Editing a minibinder against a phage tail protein

The target was a tail protein from an uncultured Caudovirales phage, possibly a single domain of it. The binding site lay mostly across beta strands and took in the loops beside them. The binder was a helical miniprotein of 89 residues.

Target sequence: MSAATFHVDLRAAFRTRLATLAGLPAIAYEGKVADPKVGTPWISESMRPISSTVMATGLGGTISHVTMATLTLHYPSGAGTLTLETMAGLLMEHFRPGTVLAYESAGAVVTKVERTGLIQEPDWINGTVIVTLIGHTVN

Starting binder sequence: SKEEYERRVLNMLEEMIKQLIAQYKKEDPEVDNNYLAAAVMSLIPMVFMKYKIKSKKAAREIGKRAIKIDPNLKDYIENFVEQYVPMLN

Predicted complex (target, then binder):
Amino acid sequence: MSAATFHVDLRAAFRTRLATLAGLPAIAYEGKVADPKVGTPWISESMRPISSTVMATGLGGTISHVTMATLTLHYPSGAGTLTLETMAGLLMEHFRPGTVLAYESAGAVVTKVERTGLIQEPDWINGTVIVTLIGHTVN
Amino acid sequence: SKEEYERRVLNMLEEMIKQLIAQYKKEDPEVDNNYLAAAVMSLIPMVFMKYKIKSKKAAREIGKRAIKIDPNLKDYIENFVEQYVPMLN
């Protein structure tokens, strides 16, 4: 498995896992134009490679890849925080440490899930769930 | 044979797991078991998909071997096997 296909397939693996959780607001995927309507909750999704480290394992070596995926929840201002915090909790449980992600050439496991504090904007209250992933490729 | 091929892949993967654990502990002797287990467990689907191993028995077997290599990872590896076995076939 090469690094060239790993990142494409890791993104697919993350989205595949995400799709198994019912009841999500509409998701604006990274790189797509978002058209949110004030008053309607939505989620923005992004994925960021953090590091790729050569491991000195036998059989030609292995590369360790750490990746962060973020899900930012955007909920209407003025209705309190309960619905946002409930959704954040469901996402954190869905991606709890030890969760397995797999798609085609990418296998990965969640190492950490964490949540930011809330940010108040005029029309939105926002919070972010951060999912840290580790996967390996063979050189 | 198919059984012989699968056995060779599992032997290779077992050796990869041993070396990966040793390397992580060499670089950080205080590495958290949850992080170490996640790294080990991410190897298993990668190798299974690369070498087209779909056997639930093979997944259970490599889990047993990984636990024998580092018994401190037992609970993490058992949870991984419970998640991964249904993904096969």

All structures were computed, and the effect of each edit was inferred from the modelled interface, not measured. Every step edited the running best and was compared with it.

Step 1 was S42L, in the binder's second helix. The serine lay against target A108 and hydrogen-bonded to target H136. The variant was a far poorer predicted binder and was dropped. It could not be placed reliably on the target, so its contacts are unknown. Leucine is bulkier than serine and has no hydroxyl, so crowding and the missing hydrogen bond are both plausible causes.

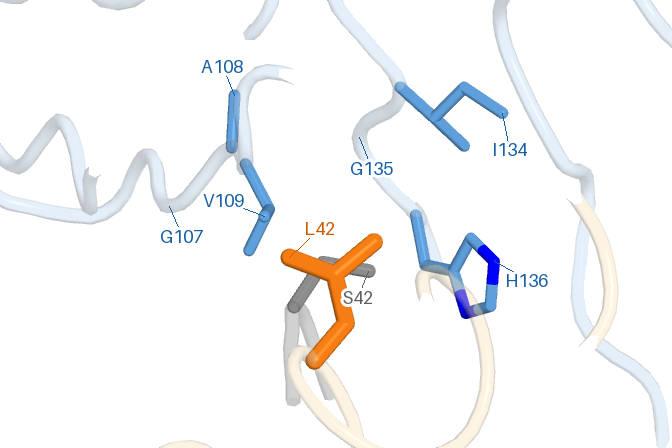
S42L is shown near target A108 and H136, with the old side chain in gray, the new one in orange and target residues in blue. Dashes in these pictures mark polar contacts in a single prediction; the description keeps to bonds found in a majority of the models.

Step 2, S42V, replaced the same serine, with its bond to target H136, by a smaller hydrophobic residue than leucine. This too gave a far poorer predicted binder, and the serine stayed. Again no dependable bound arrangement emerged. Even valine may be too wide here, and it cannot supply a side-chain hydrogen bond either.

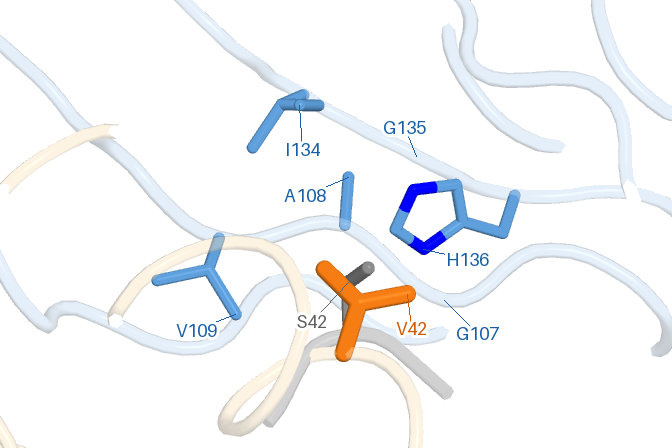
S42V is shown with target A108, V109 and H136.

Step 3 made Y51F in the second helix, where the tyrosine had no consistent contact with the target. The result was a far better predicted binder and became the running best. The phenylalanine rested against target L59, as did binder K50. In the first helix, M16 reached target G58 and Q23 formed a hydrogen bond to the backbone of target A56, while L20 left target H136. Removing the hydroxyl probably let the ring settle beside the leucine without burying a polar group, helping the binder close around that loop.

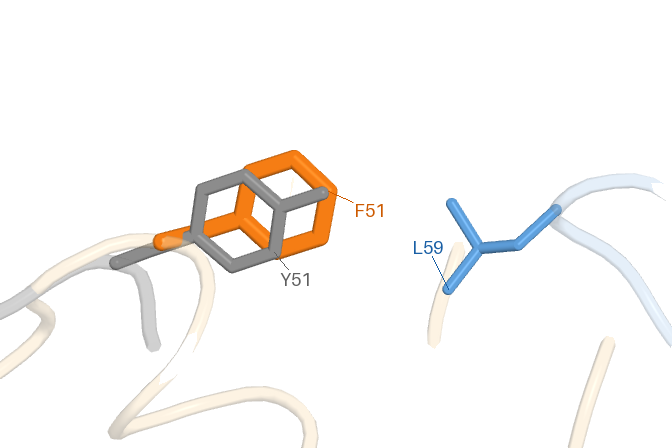
Y51F is shown with target L59.

Step 4 tried Q23E in the first helix, where the glutamine touched target M55 and held the new bond to the A56 backbone. Predicted binding was about the same, and the edit was not kept. Glutamate still touched M55, but the hydrogen bond disappeared, consistent with the loss of the amide donor. Binder A38 and S42 also shed some contacts. That backbone bond seemed to contribute little.

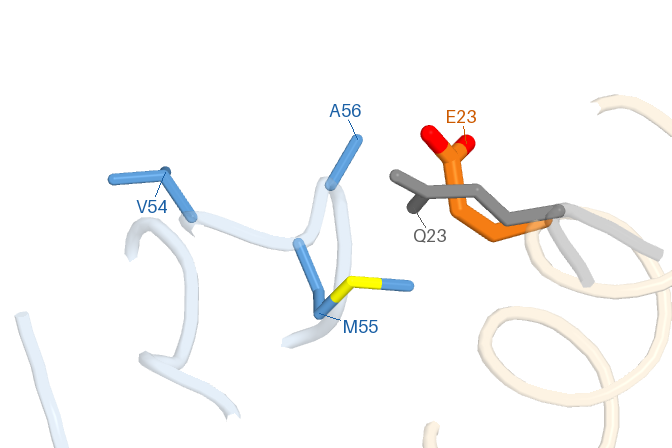
Q23E is shown with target V54, M55 and A56.

In step 5 the edit was S42N. The serine now sat among target A108, V109 and I134, still bonded to H136. Asparagine made a far poorer predicted binder, with no trustworthy placement on the target, and was discarded. Because asparagine can form hydrogen bonds, polarity alone was evidently not enough. The small size of serine probably mattered as well.

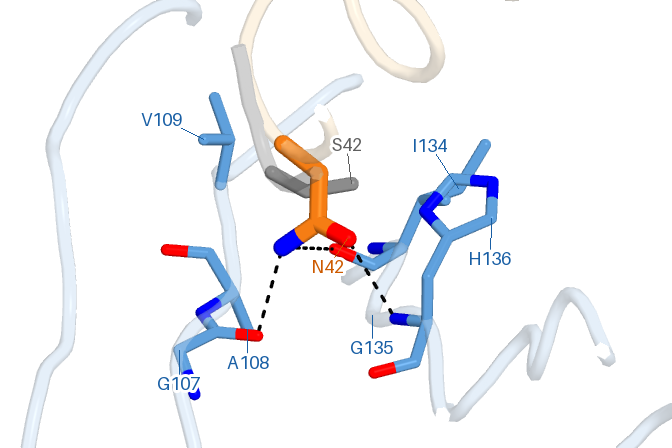
S42N is shown among target A108, V109, I134 and H136.

Step 6 combined L43K in the second helix with Y84F in the fourth. The leucine lay against target H136, and the tyrosine only grazed target V100. Together they produced a far poorer predicted binder, so neither went forward. The complex was too uncertain to read for contacts. A charge in place of a packed leucine could be costly, but the lost tyrosine hydroxyl might also have mattered, and the effects could not be separated.

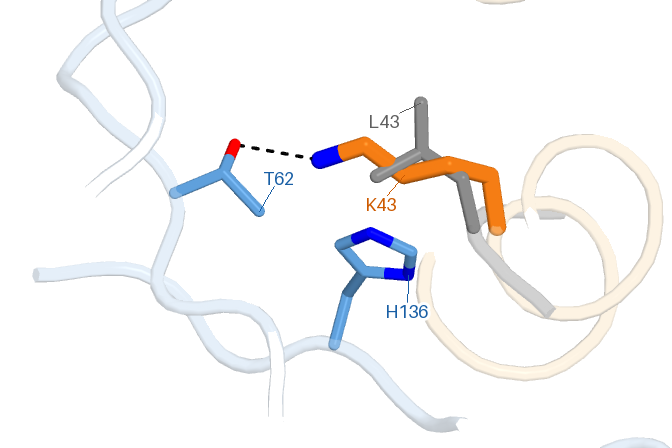
L43K is shown with target T62 and H136.

Step 7 introduced P45M, replacing a proline in the second helix that touched target G107. This design was a better predicted binder and took over as the running best. Methionine kept G107 and extended to target V100 and A108. Nearby, binder S42 traded target A108 and V109 for G135, M46 gained T62, M49 gained G107, and A38 lost T111. The longer, flexible side chain probably covered hydrophobic surface beyond the reach of proline. Restoring a backbone NH may also have steadied the helix.

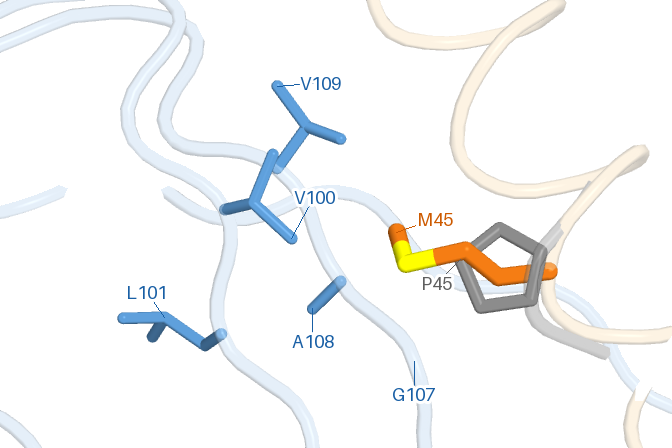
P45M is shown with target V100, G107 and A108.

Step 8 shortened the leucine lying against target H136, with L43V. The variant was neither a better nor a poorer predicted binder, so leucine remained. Valine still reached H136, although binder M16 lost target T57 and S42 lost I134. A smaller hydrophobic side chain apparently sufficed to cover the histidine.

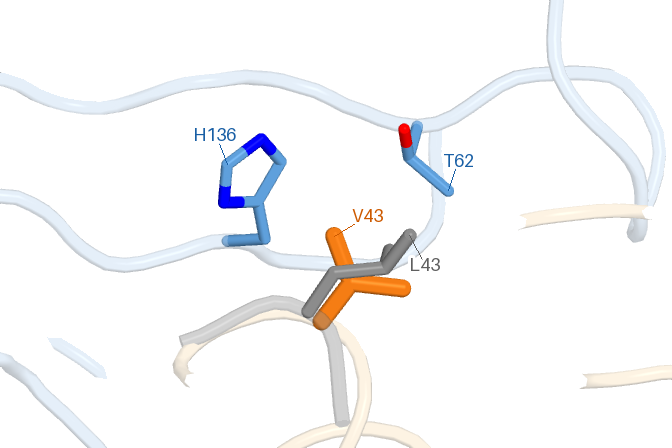
L43V is shown beside target T62 and H136.

Step 9 was K50Y, at a lysine in the second helix that touched target L59 and V138. It yielded a comparable predicted binder and was set aside. The tyrosine kept V138 and exchanged L59 for target M1, while binder M16 and S42 again lost T57 and I134. The ring may simply have swapped one hydrophobic contact for another of similar value.

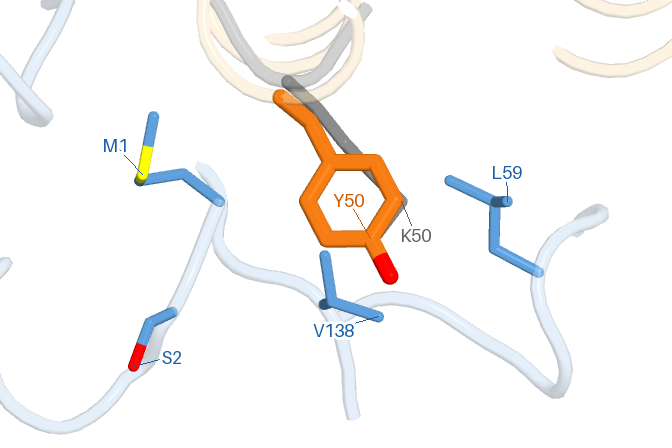
K50Y is shown with target M1, L59 and V138.

Step 10 turned to M49K. This methionine in the second helix lay along target A102, S105, A106 and G107, around the turn between two strands. Predicted binding hardly changed, and methionine was retained. Lysine gave up those contacts, instead touching target E104 and hydrogen-bonding to its backbone, and binder M45 lost A108. The polar contact may have made up for the lost packing.

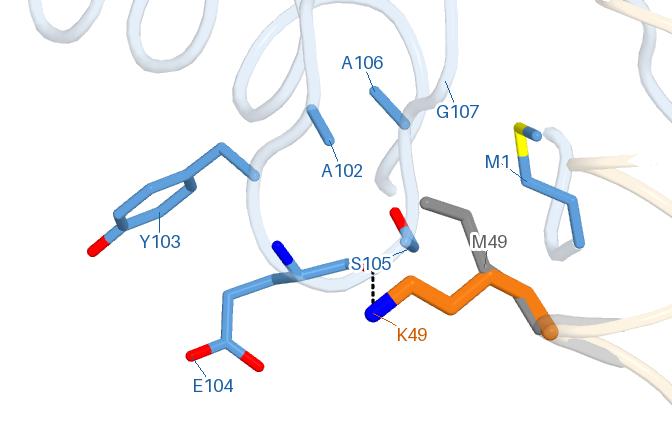
M49K is shown with target residues A102 through G107.

Step 11 paired M49E with F51L, changing both the methionine along that turn and the phenylalanine against target L59. A poorer predicted binder resulted, and both edits were dropped. Glutamate touched target E104 and S105, while leucine found no lasting partner. Binder K50 also lost L59, S42 lost I134 and M45 lost A108. Weaker coverage of L59 could explain the decline, as could placing a negative charge beside E104, but neither edit was tested alone.

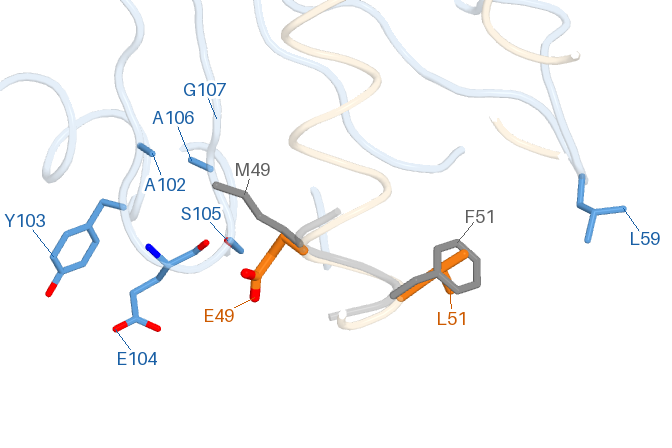
M49E and F51L are shown with target L59, E104 and S105.

Step 12 made M87V in the fourth helix, where the methionine rested on target V100. The design was a poorer predicted binder and was not adopted. Valine no longer reached V100 and only brushed target A102. Binder F80 also lost V100, M45 lost A108, and M49 exchanged S105 for target M1. The short, branched side chain was probably unable to span the gap, and it is also less suited to a helix than methionine.

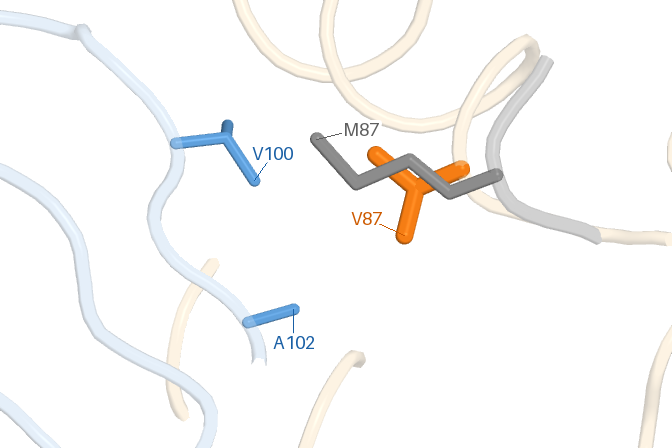
M87V is shown with target V100 and A102.

Step 13 tested S42D. At this point the serine touched target I134 and G135 and kept its bond to H136. Aspartate gave a poorer predicted binder, though the drop was smaller than with leucine, valine or asparagine, and serine stayed. The new side chain hydrogen-bonded to H136 and to the backbones of A108 and H136, and also touched V109, I134 and G135. Binder A38 regained T111, but M46 lost T62 and T137, and M49 lost G107. The added bonds may not have repaid the cost of fitting a larger, charged group against the strands. The contacts do not explain why it fared better than the similarly sized asparagine.

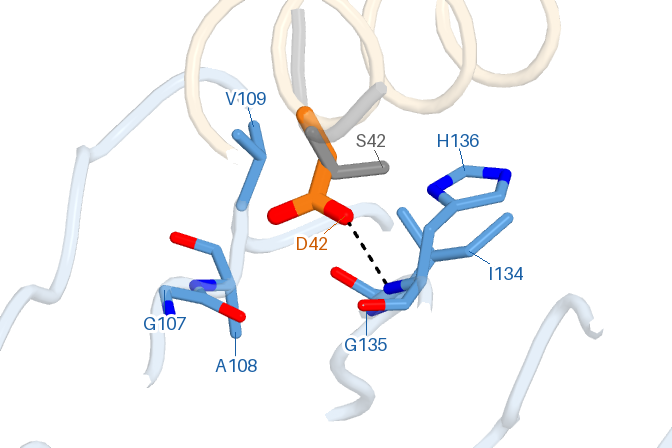
S42D is shown among target A108, V109, I134, G135 and H136.

Step 14 was Q19I in the first helix. The glutamine touched target T57 and hydrogen-bonded to the backbone of G58. The edit left an equivalent predicted binder and was not carried forward. Isoleucine kept T57 but could not form the bond, and binder M16 lost G58. As at binder position 23, a hydrogen bond to this loop seemed dispensable, perhaps because water competes well for such sites.

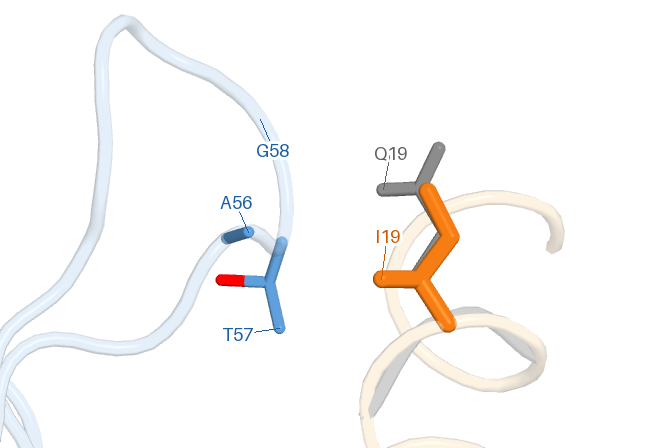
Q19I is shown with target A56, T57 and G58.

Step 15 applied M49H to the methionine lying along target A102 and S105 through G107. As a predicted binder it was on a par with the running best, which stood. Histidine touched S105 and, like lysine earlier, bonded to the backbone of E104. The position appeared to accept either broad packing or a hydrogen-bond donor, with no clear advantage to either.

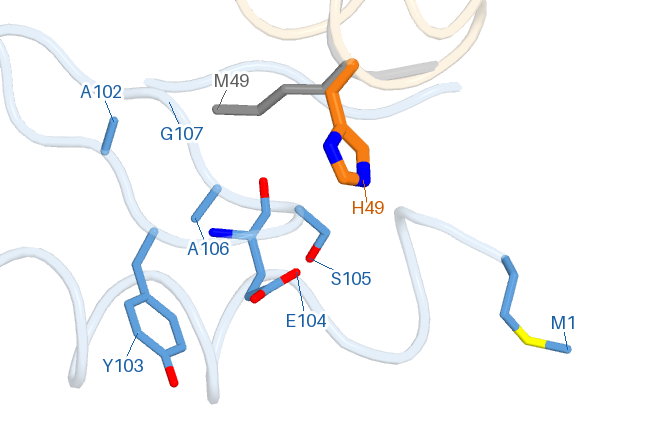
M49H is shown near target E104, S105 and G107.

Step 16 joined N34L in the second helix with F80M in the fourth. The asparagine hydrogen-bonded to the backbone of target T111, and the phenylalanine touched target V100. The pair made a better predicted binder, which became the running best. Leucine gave up the bond and nestled against target P97 and T111, while methionine kept V100 and added V109. Binder M16 lost T57, S42 lost I134 and M46 lost T62. Broader hydrophobic coverage of the strands probably outweighed these losses, although the gain cannot be assigned to either edit alone.

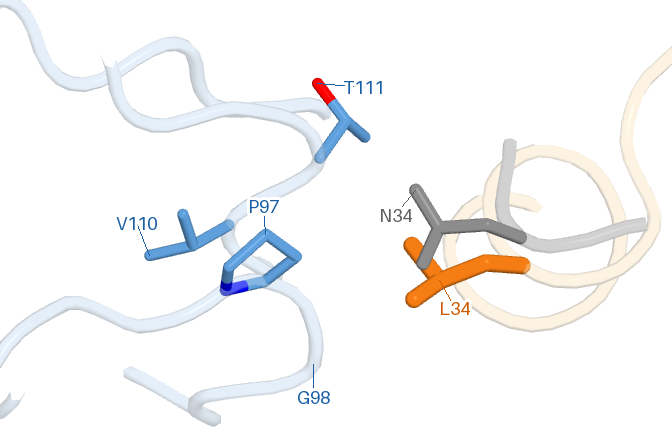
N34L is shown with target P97 and T111.

Step 17 tried M12F in the first helix, where the methionine touched target L59. It was no better or poorer a predicted binder, and methionine was kept. Phenylalanine held L59 and added G58, while binder M46 regained T62 and M49 reached target M1. The contacts do not explain why these additions brought no gain.

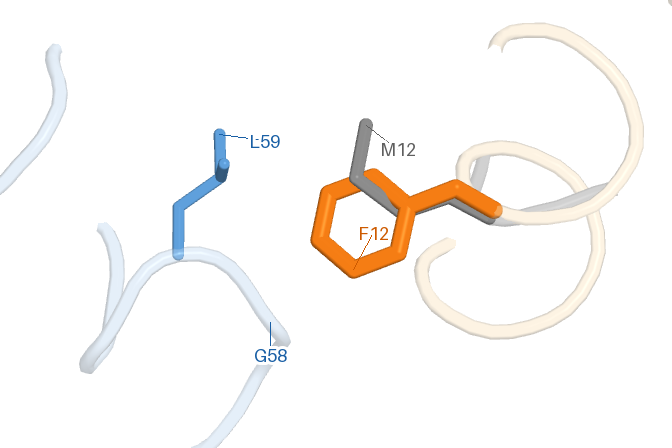
M12F is shown with target G58 and L59.

The best design overall was the one from step 16, carrying Y51F, P45M, N34L and F80M. It was a far better predicted binder than the start, and its interface was modelled with confidence.

Final binder sequence: SKEEYERRVLNMLEEMIKQLIAQYKKEDPEVDNLYLAAAVMSLIMMVFMKFKIKSKKAAREIGKRAIKIDPNLKDYIENMVEQYVPMLN

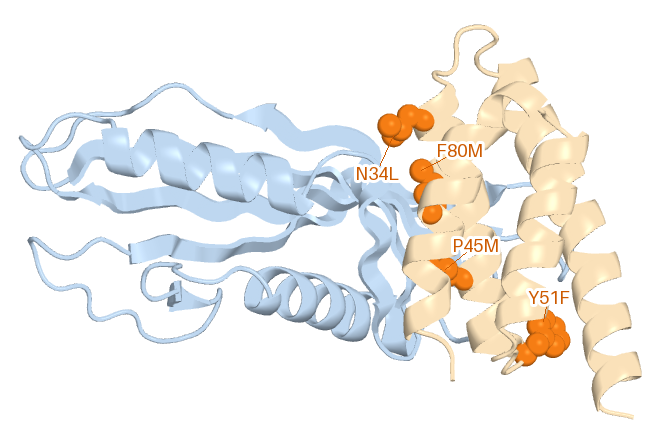
The final complex is shown with the target in pale blue, the binder in pale orange and the side chains that differ from the start as orange spheres.

For this target, the predictions favor hydrophobic coverage on either side of a small polar residue. Binder position 42 did best as serine, hydrogen-bonded to target H136, with leucine or valine at position 43 covering the same histidine. On one side, target L59 favored phenylalanine over tyrosine at binder position 51, with M12, M16 and K50 around it. On the other, the surface around target V100 and V109 favored long, flexible methionines at binder positions 45 and 87, along with the combination of L34 and M80. Binder positions 12, 19, 23, 49 and 50 tolerated single substitutions without benefiting from them.

The predictions argue against enlarging binder position 42, even with a residue that adds hydrogen bonds, and against shortening position 87 to valine. They also disfavor L43K with Y84F and M49E with F51L, though only as pairs. Throughout, a close fit of each side chain was a better guide to predicted binding than extra contacts or hydrogen bonds.